# Substitutions in a minibinder against a DUF952 domain-containing protein

Target, a DUF952 domain-containing protein from Actinomycetota: MIWHIALKTDWVEAQASRDYRISTRGMTLDEVGYIHCSTTEQIEGVARRFYSDVSELLLLEIDPDLVDADIIEEPPAPGVKELFPHIYGPLPIAAVRSVRQWTKSETGWQLPDQGPENATALSEPFSA

Starting minibinder, 63 residues: RIRFSPEYKMLFIPGLGLPPDATDEELLEALKNNPDFLEKMVEKDLIPSDTYKDMKEFVDSLQ

Co-folded model of the target and the binder:
């Protein structure tokens, strides 16, 4: 599984078009050439460094088998050995297995114990 | 090929005083001309220490 950190407004907009086309906040797939994604272990660091000014994010859980575009692990900057998954095309909303709301805590961006799968899902089970 | 992810562009371009449409090559040149910039980023915990070491080694190899 790979993950994408999204703004809620961008995800809502993708529902109408049926695919998601934001590489990262403020930059589109067309501008960048790929959608920037994260492994489970990379999520907290990205949020802490690049989303310190917001208090709510969405975590998109992506099934790579459902993405038609190439997924290539690449460095985020010249010389860097750490690799991030990049999707070289649109992300179909059908490839998003879950959407989880992530709220910044008093101590910053921290995932629940055992990872992003334990973040609150946007679609809660129906309760009577 | 010289390439920066959008997150690093959003972080580095303003801090280096570059226009928002700066190219990857212009960004790299600004890093070469501001040798303390990456060190300041790691001191502020804006990039990981391993990322700093890798990028600094790369930039230094171009001098």
């Amino acid at each position: 599984m790979i993950w994408h950190i999204a703004l809620k407004t961008d995800w809502v907009e993708a529902q109408a078009s049926r695919d998601y086309r934001i590489s990262t906040r403020g930059m589109t797939l067309d501008e960048v050439g790929y959608i920037h994604c994260s492994t489970t272990e990379q999520i907290e660091g990205v949020a802490r460094r690049f989303y310190s000014d917001v208090s709510e994010l969405l975590l998109l859980e992506i099934d790579p088998d459902l993405v038609d575009a190439d997924i290539i692990e690449e460095p985020p900057a010249p010389g860097v050995k750490e690799l991030f998954p990049h999707i070289y095309g649109p992300l179909p909303i059908a490839a998003v297995r879950s959407v989880r709301q992530w709220t910044k805590s008093e101590t910053g961006w921290q995932l629940p114990d055992q990872g992003p799968e334990n973040a609150t899902a946007l679609s809660e089970p129906f309760s009577a | 090929r010289i390439r920066f992810s959008p997150e690093y562009k959003m972080l580095f371009i303003p801090g280096l005083g570059l226009p928002p449409d700066a190219t990857d090559e212009e960004l790299l040149e600004a890093l070469k001309n501001n040798p303390d910039f990456l060190e300041k980023m790691v001191e502020k915990d804006l990039i990981p220490s391993d990322t700093y070491k890798d990028m600094k080694e790369f930039v230094d190899s171009l001098q």

In the starting model, binder residues 3–11, a loop and the first helix, lay against a surface that included target T24, M27, Y34, H36, F50 and P76. The binder's fourth helix covered target loop residues A77–K81, and the loop around binder D45 faced R49 on a target helix.

All structures and outcomes here were computed by prediction, and none was measured in an experiment. Each trial altered the running best and was compared with it.

## Trial 1: Y8→Q

Y8→Q was predicted to weaken binding greatly, and the starting design remained the running best. From the first helix, binder Y8 had rested against target F50 and P76, whereas the glutamine variant could not be placed reliably. A flexible, polar amide was probably a poor replacement for an aromatic ring between these nonpolar partners.

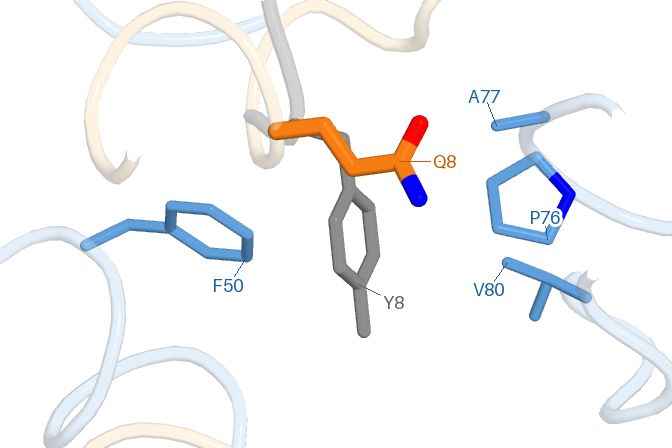
Y8→Q near target F50 and P76, with the old side chain in gray, the new one in orange and target residues in blue. Throughout, dashed lines are the polar contacts of just the one model drawn; the text counts only contacts that most of the models share.

## Trial 2: S5→D

S5→D outperformed the starting design in silico and was carried forward. The aspartate, just before the first helix, kept serine's backbone-to-backbone hydrogen bond with target P76 and added hydrogen bonds to target Y34, H36 and H86. A carboxylate plausibly suited this cluster of donors, which serine had left unused. Binder R3 also exchanged its hydrogen bond to target Y88 for bonds to target Y34 and the P75 backbone.

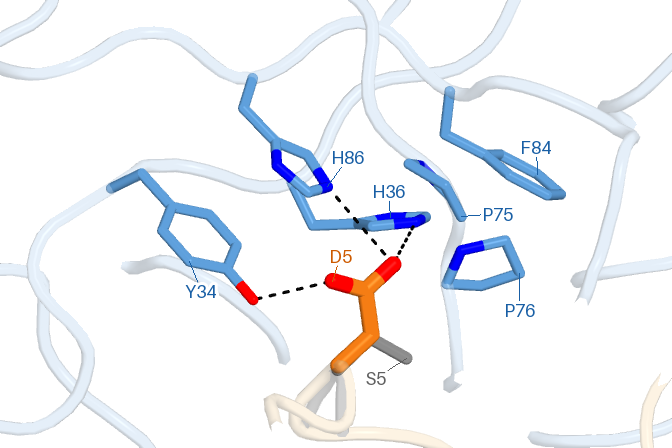
S5→D among target Y34, H36, P76 and H86.

## Trial 3: R3→N + E57→Q

R3→N + E57→Q was predicted to diminish binding sharply. Binder R3 had formed a salt bridge with target E74 alongside its hydrogen bonds, while E57, in the fourth helix, only grazed target K81. The variant gave no dependable complex. Losing the long, cationic arginine seemed the likelier cause, although the pair was not separated.

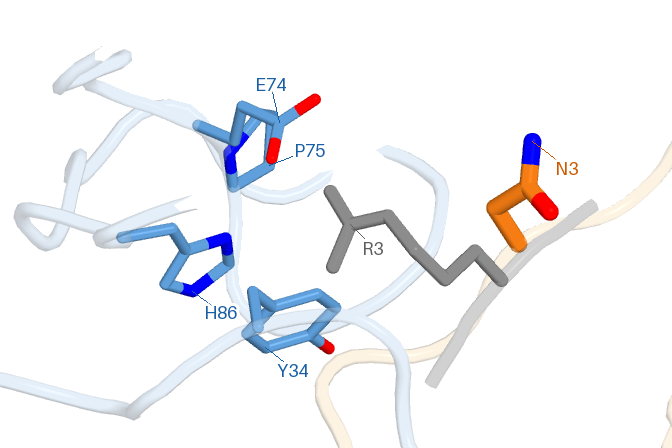
R3→N, overlaid on the earlier pose, near target Y34, E74 and P75.

## Trial 4: D5→S + T51→F

D5→S + T51→F underperformed the running best in silico. Serine gave up the hydrogen bonds to target Y34, H36 and H86. In the binder's fourth helix, F51 reached target P76 and A77 in addition to V80, but any benefit from this wider nonpolar contact apparently fell short of offsetting the loss.

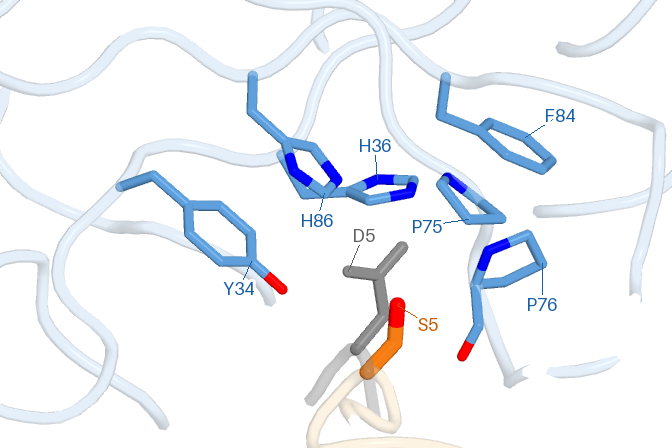
D5→S beside target Y34, H36 and H86.

## Trial 5: M10→Q + T51→A

M10→Q + T51→A was predicted to boost binding and became the running best. In the first helix, binder Q10 stayed against target M27, and its amide added a hydrogen bond to the target R25 backbone. The smaller A51 still met target V80. Elsewhere, binder Y8 gained contact with target A77, and binder L11 left target F50. Either substitution could have supplied the benefit.

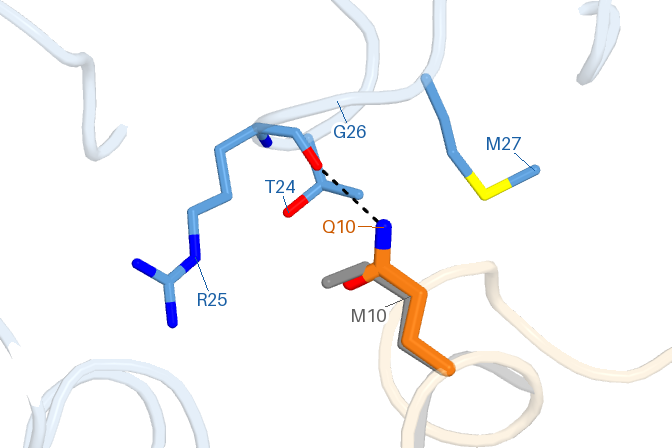
M10→Q beside target R25, G26 and M27.

## Trial 6: L46→Y + V59→I

L46→Y + V59→I left predicted binding essentially unchanged and was not kept. Binder loop position 46 only brushed target R49 and F50 with either side chain, and position 59, in the fourth helix, made no lasting contact. Both were presumably too peripheral for these changes to matter.

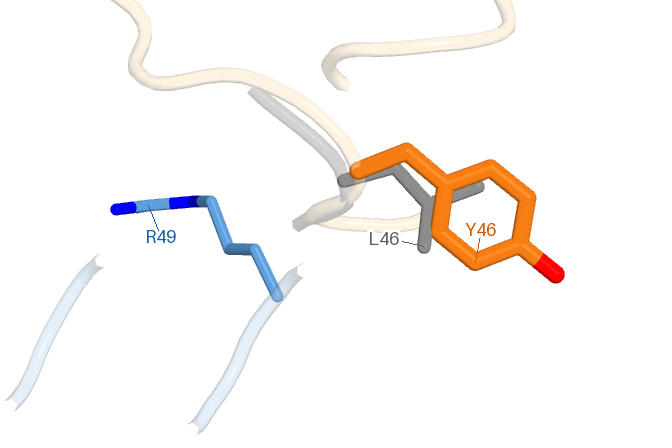
L46→Y near target R49.

## Trial 7: Q10→M + I47→E

Q10→M + I47→E was predicted to strengthen binding, and both substitutions were carried forward. Binder I47 had scarcely reached target R49, but E47 lay against target G45, R48 and R49 and formed a salt bridge with R48, a reasonable match between an acidic loop and a basic helix. The restored M10 gave up glutamine's hydrogen bond and spanned target R25–M27, while binder L11 regained target F50. The glutamate was a plausible source of the gain, but it was not tested alone.

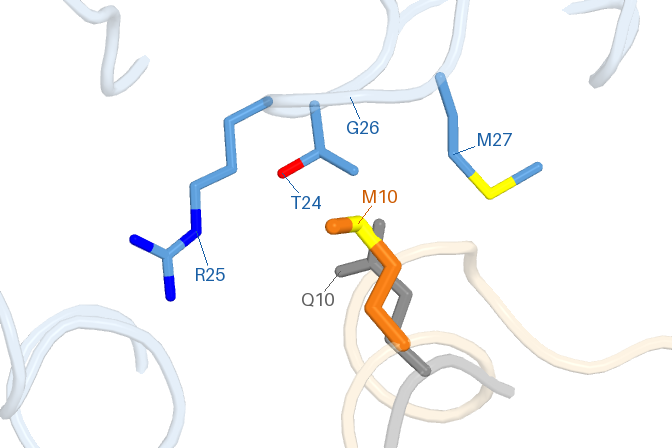
Q10→M beside target R25, G26 and M27.

## Trial 8: D5→S + E47→I

In silico, D5→S + E47→I underperformed by a wide margin. The reversions removed the hydrogen bonds from binder position 5 to target Y34, H36 and H86, and the salt bridge from position 47 to target R48. Binder R3 recovered its links to target E74 and Y88, which evidently did not make up for the missing carboxylates.

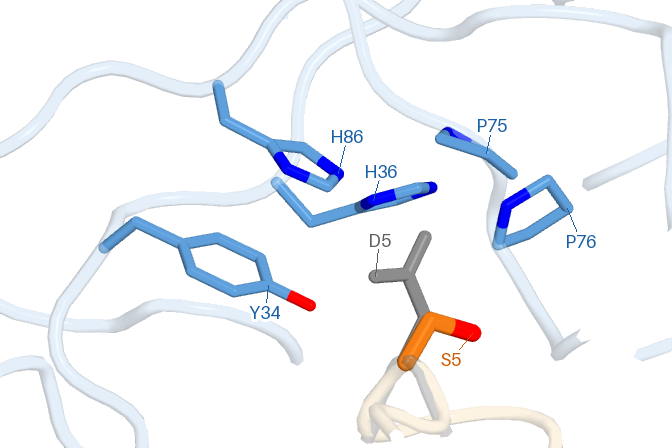
D5→S near target Y34, H36, P76 and H86.

## Trial 9: F4→I + D54→W

F4→I + D54→W was predicted to weaken binding severely. Binder F4 had covered target A77 and P78, and D54, in the fourth helix, had held target K81 through a salt bridge and a hydrogen bond to its backbone. With no reliable placement for the variant, the lost ring, the lost charge and tryptophan's bulk all remained possible causes.

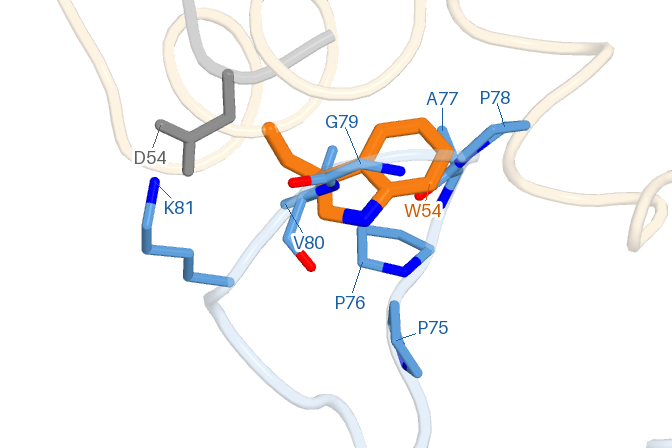
D54→W, overlaid on the earlier pose, beside target P75–K81.

## Trial 10: E47→V + Y52→D

Predicted binding was greatly diminished by E47→V + Y52→D. Valine still touched target R48 but could not pair with its charge. In the fourth helix, binder D52 formed a salt bridge with target R49, where tyrosine had provided packing, and binder M10 lost target G26 and M27. A new ion pair thus did not guarantee a better interface.

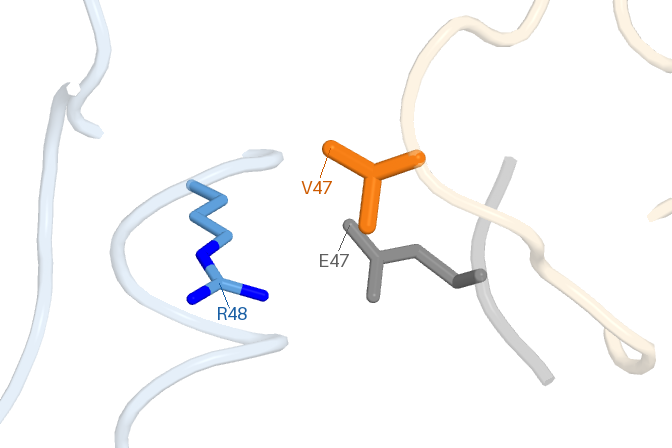
E47→V near target R48, with the old binder overlaid on the new pose.

## Trial 11: F58→M

F58→M strongly underperformed the running best in silico. Both side chains reached from the fourth helix to target P78 and G79, so the local contacts did not explain the result. A flat, rigid ring may have seated this loop better than a flexible chain. Farther away, binder D45 lost its salt bridge with target R49.

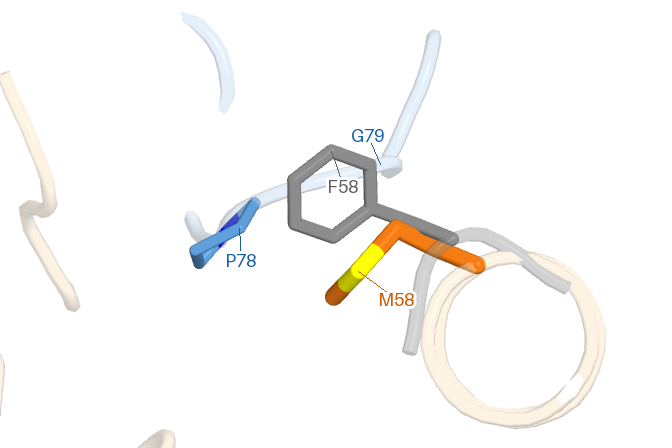
F58→M beside target P78 and G79.

## Trial 12: D5→S + M55→F

D5→S + M55→F was predicted to diminish binding markedly. Serine again forfeited the hydrogen bonds to target Y34, H36 and H86. In the fourth helix, binder F55 kept methionine's contact with target A77 but traded V80 for P78. Its own effect could not be distinguished from that of the serine.

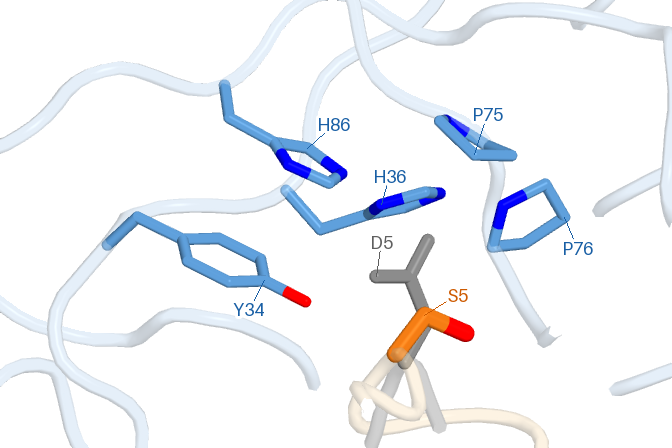
D5→S among target Y34, H36 and H86.

## Trial 13: E7→D + F58→M

E7→D + F58→M underperformed heavily in silico. In the first helix, binder D7 stayed against target T24 and F50 but lost glutamate's hydrogen bond to target H36, perhaps for lack of reach. Binder M58 retained target P78 without G79. Because F58→M alone had already been very costly, the effect of shortening E7 remained uncertain.

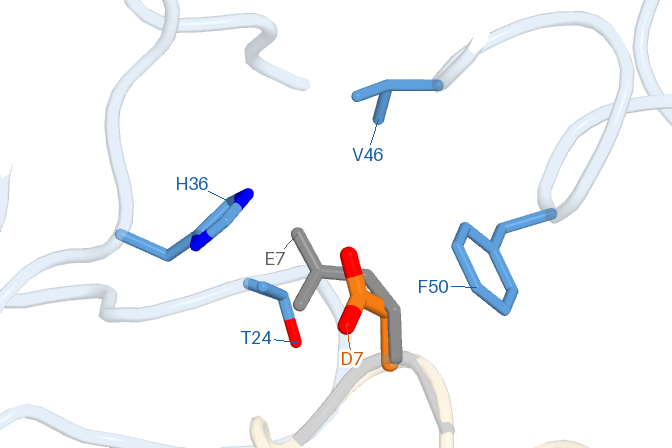
E7→D near target T24, H36 and F50.

## Trial 14: R3→T

R3→T was predicted to weaken binding substantially. Arginine had lain along target Y34 and E74, hydrogen bonding to Y34 and the P75 backbone, whereas threonine merely skimmed target P76–P78. Consistent with the earlier asparagine variant, this suggested that a short polar residue could not replace arginine's reach and guanidinium group.

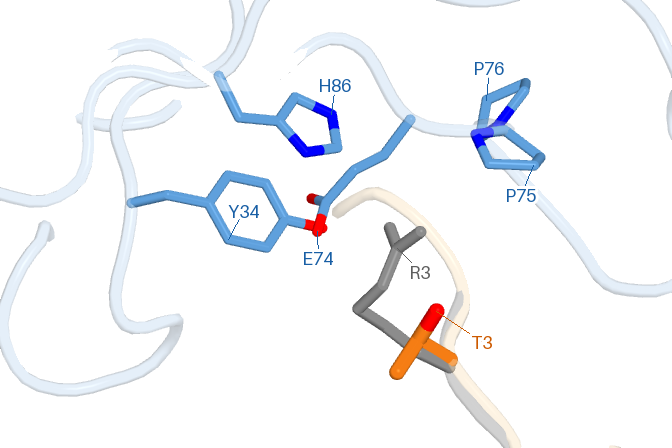
R3→T near target Y34, E74 and P75.

## Trial 15: D45→E

With D45→E, predicted binding weakened sharply. Binder D45 had formed a salt bridge with target R49, but glutamate found no stable partner despite carrying the same charge. Binder P6 also lost target Y34, and binder M10 lost target G26 and M27. The extra methylene may have upset the geometry of this loop.

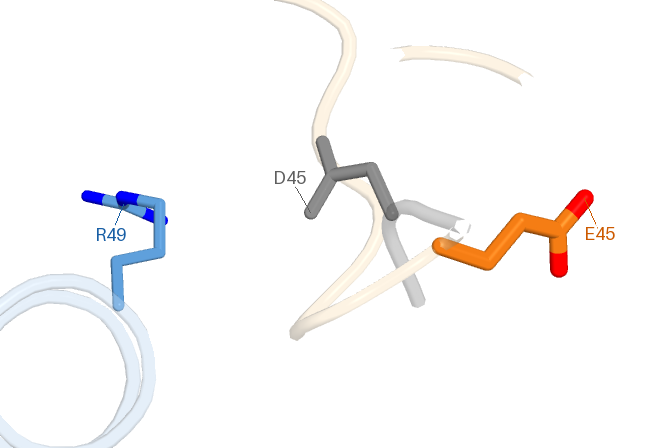
D45→E near target R49.

## Trial 16: Y8→G + A51→E

Y8→G + A51→E greatly underperformed in silico, and the variant's position on the target was unresolved. Glycine removed the ring that had joined target F50, P76 and A77, echoing the first trial. Glutamate placed a charge where alanine had met nonpolar target V80, which may have added to the penalty.

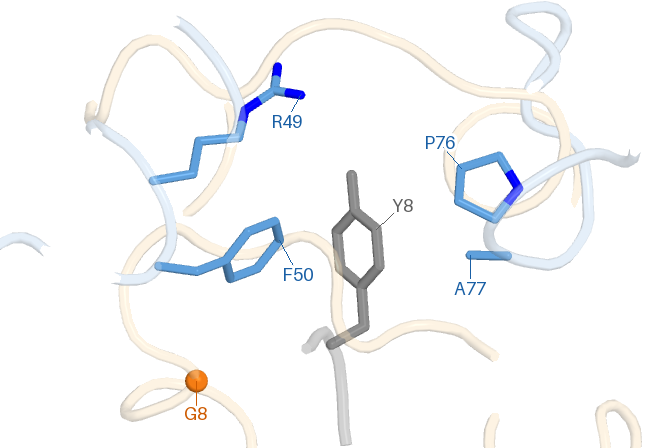
Y8→G, overlaid on the earlier pose, near target F50, P76 and A77.

## Trial 17: D5→S + D54→S

D5→S + D54→S was predicted to diminish binding greatly. Binder S5 lacked the hydrogen bonds to target Y34, H36 and H86, and S54 released target K81, only brushing P78–V80. Short, neutral hydroxyls reproduced neither set of carboxylate contacts, although the share of each loss was unknown.

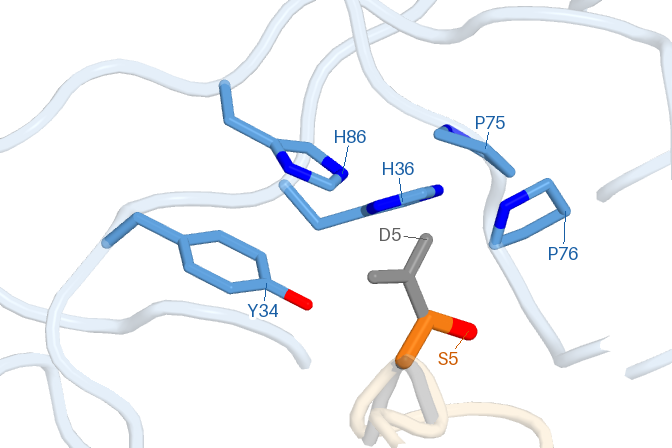
D5→S beside target Y34, H36, P76 and H86.

## The overall best design and what the predictions favored

The design from trial 7, carrying S5→D + I47→E + T51→A relative to the start, was the best overall. It far outperformed the starting design in silico, and its interface was predicted with confidence.

Final sequence: RIRFDPEYKMLFIPGLGLPPDATDEELLEALKNNPDFLEKMVEKDLEPSDAYKDMKEFVDSLQ

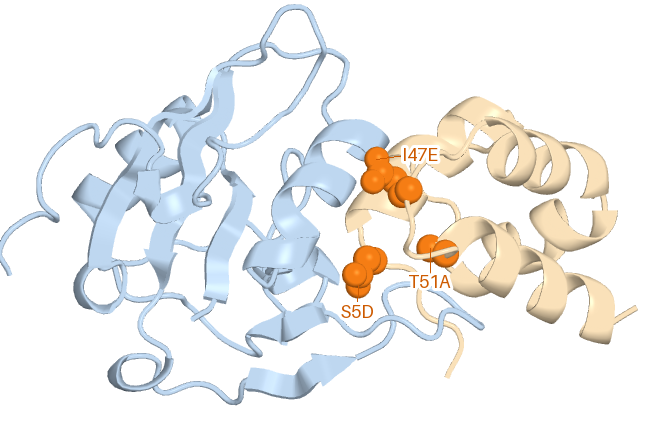
The final complex, with the target in pale blue, the binder in pale orange and side chains that differ from the start as orange spheres.

Near the binder's N terminus, the predictions favored an aspartate at position 5 for target Y34, H36 and H86, a long arginine at 3 for target Y34, E74 and P75, and an aromatic ring at 8 between target F50 and P76. Opposite target R48 and R49 they favored acidic side chains, specifically aspartate at 45 and, on evidence from paired substitutions, glutamate at 47. Along the target's A77–K81 loop they favored phenylalanine at 58 and, less certainly, phenylalanine at 4, a small residue at 51 and aspartate at 54.

The predictions disfavored shortening R3, returning position 5 to serine, removing the ring at 8 or 58, and lengthening D45. Binder positions 46 and 59 tolerated the changes tried, but within the interface, preserving charge or hydrophobicity was not enough, and side-chain length and shape appeared to matter as well.